Shaping a minibinder against an Actinopolymorpha SnoaL-like protein

The binder covers a largely hydrophobic surface on a SnoaL-like domain-containing protein from Actinopolymorpha, where a helix, strands and loops present aromatic side chains beside polar ones. Every structure and binding effect described here is computed, not measured.

Target: MTDTTGTTETTGATETTGATDTTRADRPPSTEPGPTVSGVPAVDRYVEFWNAAAPEDQQRLAARTFADGVSSRTPIAFMRSVEELVAFRNQFAQNFPDYRFRARAEPEAHHERARLRWELVVGGTSFATGTDVLRLDDAGLITEITGFLDRPPEGFGHHEHD

Starting binder, 73 residues: SDLSFEEQFEELLSYFPDEHKEDFREVVKKRKKMTEKEVLREFREVSKKHGMSPYQTAFILFFFQFFYNQDRR

The two are predicted to dock like this:
């Protein structure tokens, strides 16, 4: 299967000679480089969510990242709500307070899907790597997460079932 | 589509060395007669018995707690 990388090009090259318009938006433009490394904002918010320790940040990021009915399916966990994602994150952090979740490769996206290859670092050491495939709604919120382990944690054996 | 607690826990165990699995299964079988805190203590004792690293131990405790709380919903 070879899906074409969906690209919506909206670049317009229009010469403009300083016309004044009274309907100009008052919001200042943001020129600061964000933490976005991929041009896939949903993935950047997803990574930021998993790293957010403060409850206020978790609530704000979850609202900007996930649809209300989000689901997550991995080989070892099934979650069906934002509340369960937050609980999972916080409980994981209690056991691994020095963890860091990060992209280990450039995310890819096409149509309503994005793929994140991630790394989980614990105590400064690569603990596990995996791949999450995200489904996005029209507003860019994540509705589905499908996850796979690529490299399980050190000391864990071969996966025994098909 | 939802797995039972026992099925989810067996999926978790598939990531651990075989020589440790039976002791963890025994704790799970007894869990109904124990509080969550008591189960976590038993898991720590199994981990210590087998010389598991602190990260391996924390990993199994985390998933048991999460599945246990999820099962109660």
């Amino acid at each position: 299967m070879t899906d074409t990388t969906g690209t919506t090009e909206t670049t317009g090259a229009t010469e403009t000679t300083g016309a004044t318009d009274t309907t100009r938006a008052d919001r200042p433009p943001s020129t600061e480089p964000g933490p976005t490394v991929s041009g896939v904002p949903a993935v950047d918010r997803y990574v930021e969510f998993w790293n957010a320790a403060a409850p206020e940040d978790q609530q704000r990021l979850a609202a900007r990242t996930f649809a209300d009915g989000v689901s997550s399916r991995t080989p070892i966990a099934f979650m069906r709500s934002v509340e369960e994602l937050v609980a999972f994150r916080n409980q994981f952090a209690q056991n691994f307070p020095d963890y860091r979740f990060r992209a280990r490769a450039e995310p890819e996206a096409h149509h309503e899907r994005a793929r994140l290859r991630w790394e989980l670092v614990v105590g400064g050491t690569s603990f596990a790597t995996g791949t999450d495939v995200l489904r996005l709604d029209d507003a860019g919120l994540i509705t589905e997460i499908t996850g796979f382990l690529d490299r399980p944690p050190e000391g864990f054996g071969h996966h025994e079932h098909d | 589509s939802d797995l039972s607690f026992e099925e989810q826990f067996e999926e978790l165990l598939s990531y651990f060395p075989d020589e440790h699995k039976e002791d963890f299964r025994e704790v799970v079988k007894k869990r109904k007669k124990m509080t969550e805190k008591e189960v976590l203590r038993e898991f720590r004792e199994v981990s210590k018995k087998h010389g598991m690293s602190p990260y391996q131990t924390a990993f199994i405790l985390f998933f048991f707690q999460f599945f246990y709380n999820q099962d109660r919903r």

The binder lays its fourth helix across this surface, with its first helix alongside. Each mutant carries substitutions in the binder and is compared with the parent, the best design so far.

Problem: Binder Phe63 packs against target Ile76 and Phe88. What does p.Phe63Tyr do?

Solution: Predicted affinity is essentially unchanged, and the parent stays. Tyr63 hydrogen-bonds to the backbone of target Ile76 but leaves Phe88, so gains and losses may cancel.

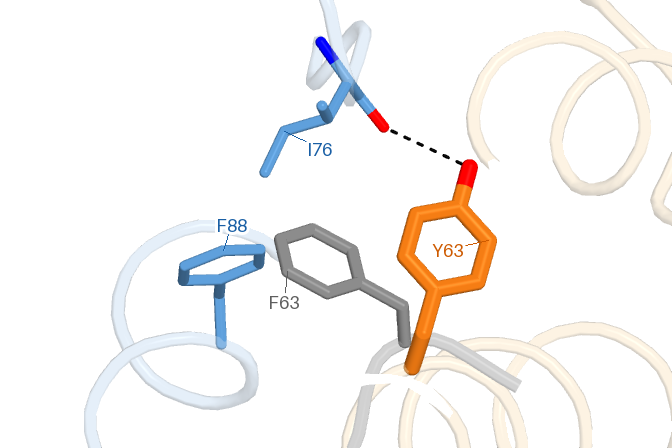
The p.Phe63Tyr site with target Ile76 and Phe88; old side chains are gray, new ones orange and target residues blue. Here and below, any dashes link polar atoms that lie close in one sampled model; the text follows the consensus of the predictions, so the two can differ.

Problem: Binder Asp71, in the fourth helix, has no steady target contact. How does p.Asp71Glu fare?

Solution: It is computed to be favorable and is carried forward. Glu71 makes no steady contact either, so the interface offers no explanation, though glutamate generally suits helices better.

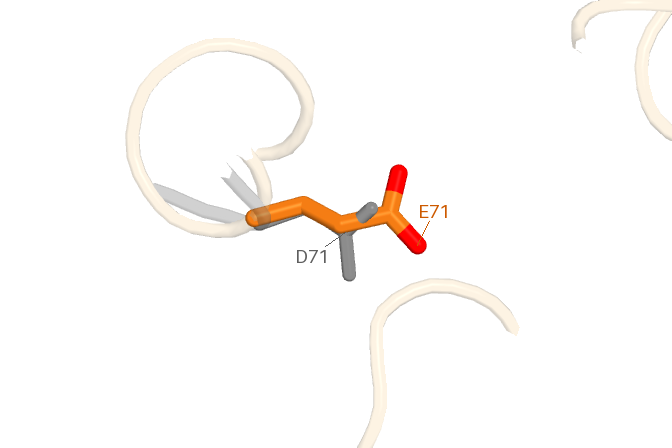
The p.Asp71Glu site, with no target residue close enough to draw.

Problem: Binder Phe59 touches target Ile76, Phe96, Phe127, Pro153 and Phe156; Phe62 touches target Phe88, Gln91, Phe92 and Asn95; Phe63 touches target Ile76 and Phe88. What follows from p.Phe59Leu, p.Phe62Ala and p.Phe63Val together?

Solution: Predicted affinity falls sharply, and the mutant cannot be placed reliably. Shrinking all these rings probably strips out the hydrophobic center, but their individual shares are unknown.

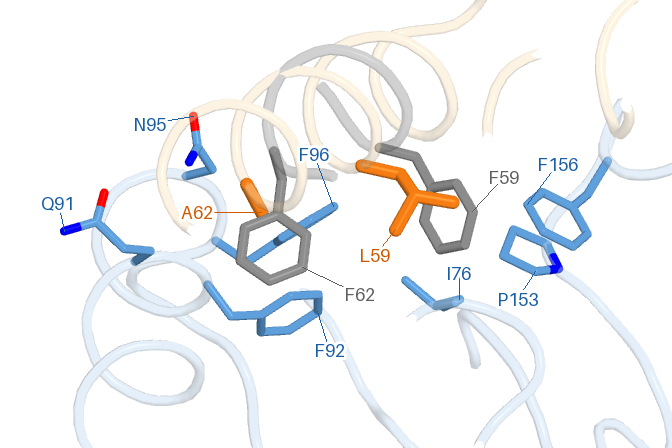
The p.Phe59Leu and p.Phe62Ala sites amid target residues including Phe92, Phe96 and Phe156.

Problem: Binder Gln8 hydrogen-bonds to the backbone of target Phe78, and Tyr55 rests on target Phe96, Val122 and Phe127. What about p.Gln8Glu with p.Tyr55Lys?

Solution: This mutant is expected to be a weaker binder, and its pose is uncertain. Both substitutions put charge near nonpolar groups, yet neither can be blamed alone.

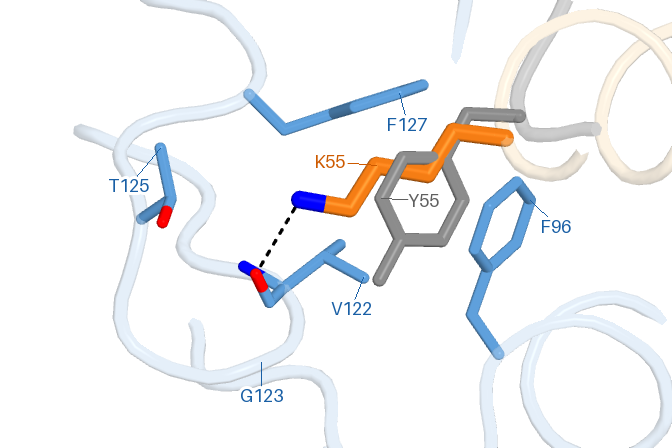
The p.Tyr55Lys site with target Phe96, Val122 and Phe127.

Problem: Binder Leu3, near the chain's start, grazes target Phe78, while Tyr55 lies against target Phe96, Val122 and Phe127. How does p.Leu3Tyr with p.Tyr55Phe compare?

Solution: The pair is computed to be unfavorable. Tyr3 packs on target Phe78 and Phe55 keeps the old partners, but the first helix loses contacts with target Pro75 and Ile76, which may explain the decline.

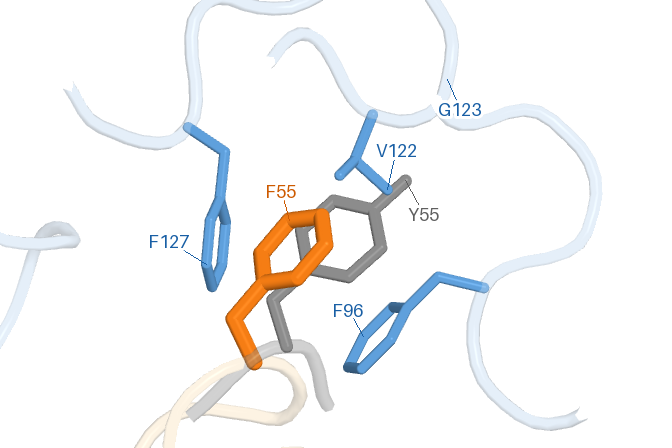
The p.Tyr55Phe site with target Phe96, Val122 and Phe127.

Problem: Binder Tyr15, in the first helix, meets target Ile76, Leu149, Pro152, Phe156 and His159, and its backbone hydrogen-bonds to that of Gly157. What does p.Tyr15Leu do?

Solution: Predicted affinity falls, and no dependable pose emerges. A shorter, branched side chain may lack the reach to lie along these loops.

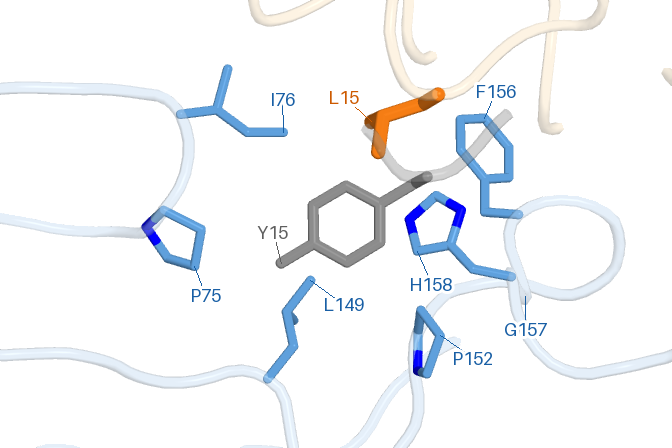
The p.Tyr15Leu site with target residues including Ile76, Pro152 and Phe156.

Problem: Binder Gln8 bonds to the backbone of target Phe78, and Phe59 sits among target Ile76, Phe96, Phe127, Pro153 and Phe156. What comes of p.Gln8Lys with p.Phe59Asn?

Solution: A much weaker binder is expected, with no trustworthy placement. A small polar amide probably suits that hydrophobic pocket poorly, although Lys8 may contribute.

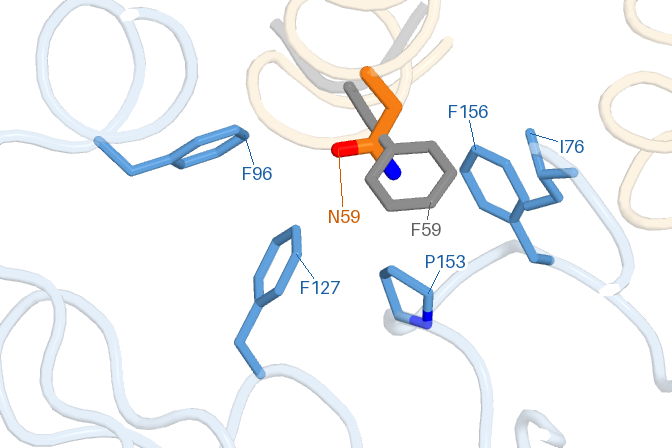
The p.Phe59Asn site, laid onto the parent's pose, with target Ile76, Phe96, Phe127, Pro153 and Phe156.

Problem: Binder Leu12 touches target Ile76; Tyr55 touches target Phe96, Val122 and Phe127; Phe63 touches target Ile76 and Phe88. How do p.Leu12Phe, p.Tyr55Lys and p.Phe63Val fare together?

Solution: Predicted affinity rises, making this the new parent. Phe12 stays on target Ile76, which Val63 only brushes. Lys55 hydrogen-bonds to the backbone of target Val122 and packs against Val122 and Phe127. Lys55 and Val63 each appeared in an unfavorable mutant earlier, so the accompanying substitutions seem to matter.

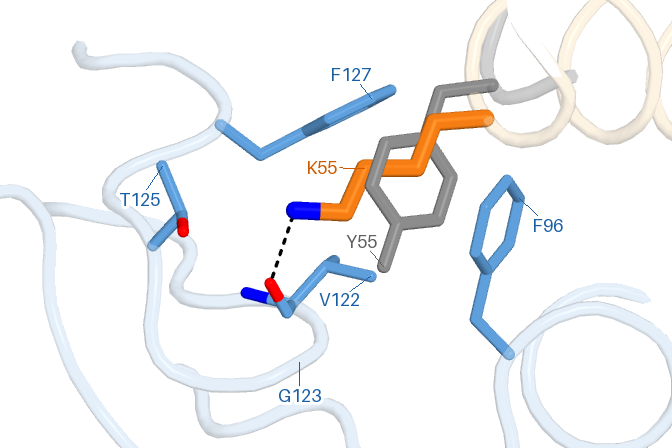
The p.Tyr55Lys site with target residues including Val122, Gly123 and Phe127.

Problem: Binder Gln8 still bonds to the backbone of target Phe78, and Phe62 spans target Phe88, Gln91, Phe92 and Asn95. What is the effect of p.Gln8Thr with p.Phe62Leu?

Solution: The combination is computed to be unfavorable. Thr8 merely skims target Thr74 to Ala77, while Leu62 retains only Gln91 and Phe92. Either the lost bond or the thinner packing could be responsible.

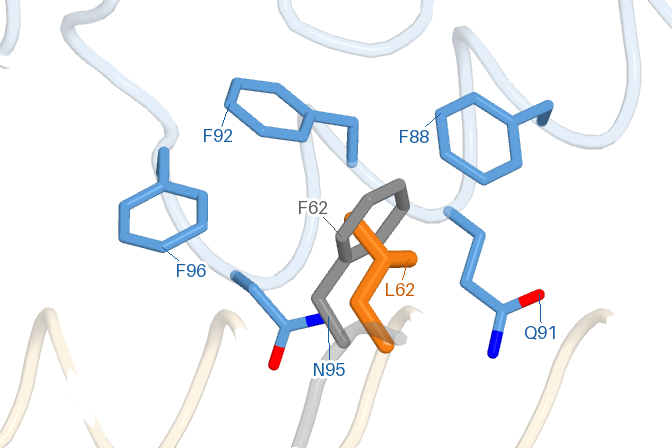
The p.Phe62Leu site with target Phe88, Gln91, Phe92, Asn95 and Phe96.

Problem: Binder Leu61, in the fourth helix, has no lasting target contact. What does p.Leu61Ile do?

Solution: The mutant is expected to be a stronger binder and becomes the parent. Ile61 just reaches target Asn95, while binder Gln65 gains a hydrogen bond to target Gln91 and Gln8 loses its bond. The benefit may come indirectly, through a small shift in seating.

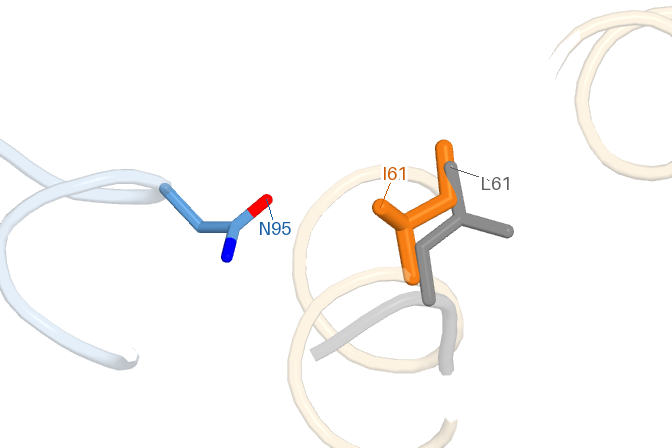
The p.Leu61Ile site with target Asn95.

Problem: Binder Ser1 lightly touches target Phe78 and Arg80, and Gln65 hydrogen-bonds to target Gln91 and Asn95. What about p.Ser1Phe with p.Gln65His?

Solution: Predicted affinity falls steeply. Phe1 finds no steady partner, His65 scarcely meets target Gln91, and binder Asn69 loses its bond to Gln91. The broken polar network is a plausible cause, though not isolated.

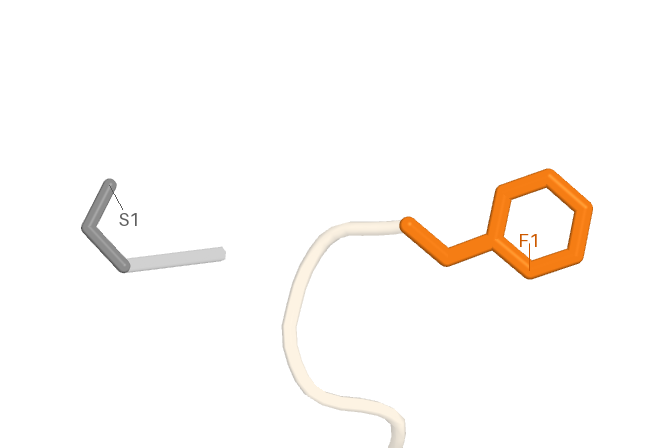
The p.Ser1Phe site, with the old binder laid onto the new pose and no target residue close enough to draw.

Problem: Binder Ser47, in the third helix, makes no steady target contact, while Gln56 packs on target Glu154 and bonds to its backbone. How does p.Ser47Gly with p.Gln56Leu fare?

Solution: This pair is computed to be favorable and is kept. Gly47 has no steady contact, and Leu56 lies against target Gly155. Nonpolar packing may suit this loop, but the credit cannot be divided.

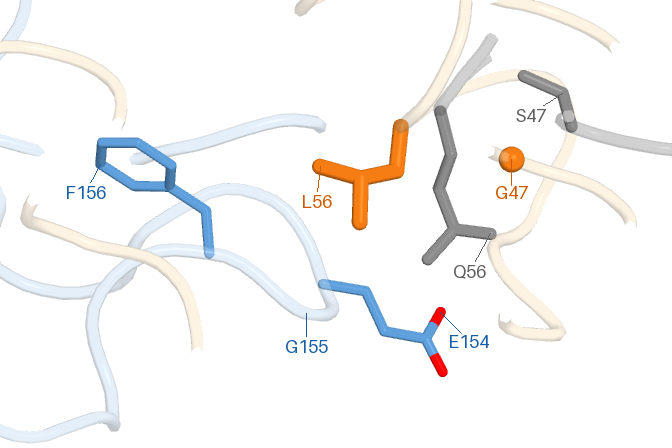
The p.Gln56Leu and p.Ser47Gly sites with target Glu154, Gly155 and Phe156.

Problem: Binder Phe12 now touches target Ile76 and Phe156. What happens with p.Phe12Leu?

Solution: A far weaker binder is predicted. Leu12 keeps target Phe156 but loses Ile76, and binder Tyr15 comes away from target Gly157. Touching both Ile76 and Phe156 from this position may be important.

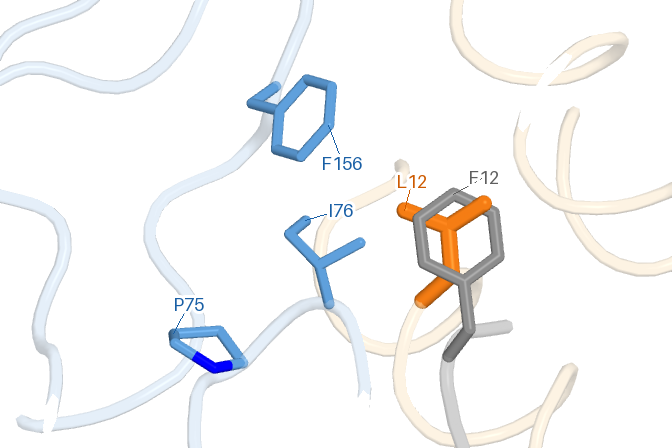
The p.Phe12Leu site with target Pro75, Ile76 and Phe156.

Problem: Binder Phe12 bridges target Ile76 and Phe156, and Phe66 lies on target Met79, Ala87, Phe88 and Gln91. What do p.Phe12Val and p.Phe66Tyr do together?

Solution: Predicted affinity rises, and both are carried forward. Val12 keeps the bridge, suggesting that fit matters more than size there. Tyr66 preserves the ring's packing and adds a hydrogen bond to the backbone of target Glu84. Either substitution could supply the gain.

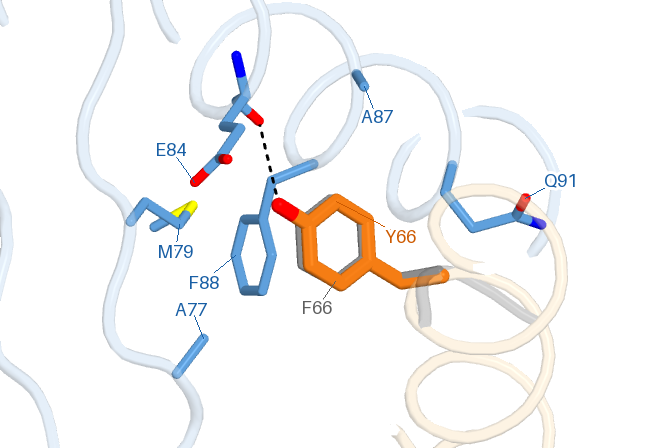
The p.Phe66Tyr site with target residues including Met79, Glu84, Ala87 and Phe88.

Problem: Binder Tyr15 now rests on target Pro75, Phe156 and Gly157. How does p.Tyr15Arg compare?

Solution: Predicted affinity holds about level, so the parent is retained. Arg15 keeps those partners and makes a backbone hydrogen bond with target Gly157. Its length and flat tip may mimic tyrosine in a way leucine could not in an earlier parent.

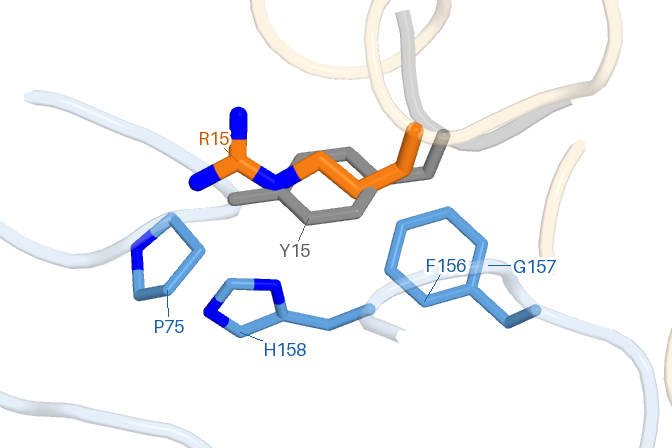
The p.Tyr15Arg site with target Pro75, Phe156, Gly157 and His158.

Problem: Binder Gln8 now only grazes target Phe78. What does p.Gln8Phe do?

Solution: It is computed to be strongly unfavorable. Phe8 packs on target Ala77 and Phe78, so the contacts do not explain the loss.

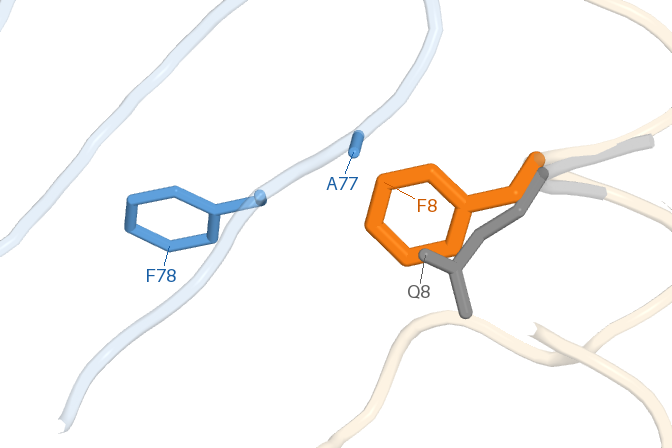
The p.Gln8Phe site with target Ala77 and Phe78.

The best design overall is expected to be a much stronger binder than the start, and its modelled interface is confident. It carries p.Leu12Val, p.Ser47Gly, p.Tyr55Lys, p.Gln56Leu, p.Leu61Ile, p.Phe63Val, p.Phe66Tyr and p.Asp71Glu.

Final binder: SDLSFEEQFEEVLSYFPDEHKEDFREVVKKRKKMTEKEVLREFREVGKKHGMSPKLTAFIIFVFQYFYNQERR

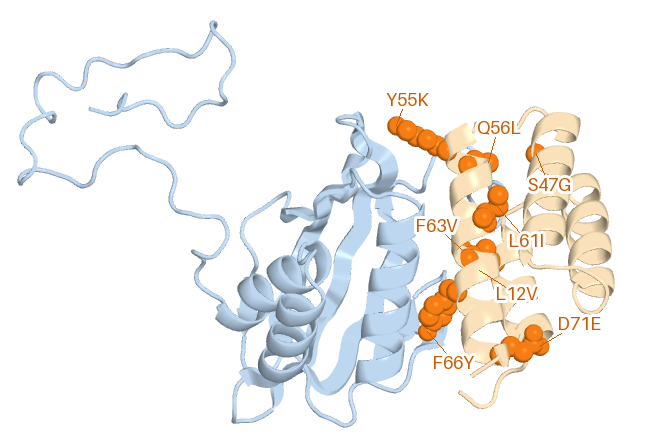
The final complex, with the target pale blue, the binder pale orange and side chains that differ from the start as orange spheres.

The predictions favor an aromatic center on the binder's fourth helix: Phe59 against target Ile76, Phe127 and Phe156, Phe62 against target Phe88 and Phe92, and Tyr66 over target Met79 and the backbone of Glu84. On the first helix, they favor a hydrophobic residue at 12 that bridges target Ile76 and Phe156, and a long side chain, tyrosine or arginine, at 15.

Around this center, the favored design sets Leu56 against target Gly155 and Phe156, bonds Lys55 to the backbone of target Val122, and offers the amides of Gln65 and Asn69 to target Gln91. Binder Asp2 and Arg73 form salt bridges with target Arg80 and Glu83.

The predictions argue against leucine at binder position 12 or 15 and phenylalanine at 8. On evidence from combined substitutions only, they also discourage shrinking Phe59 or Phe62 and replacing Gln65 with histidine.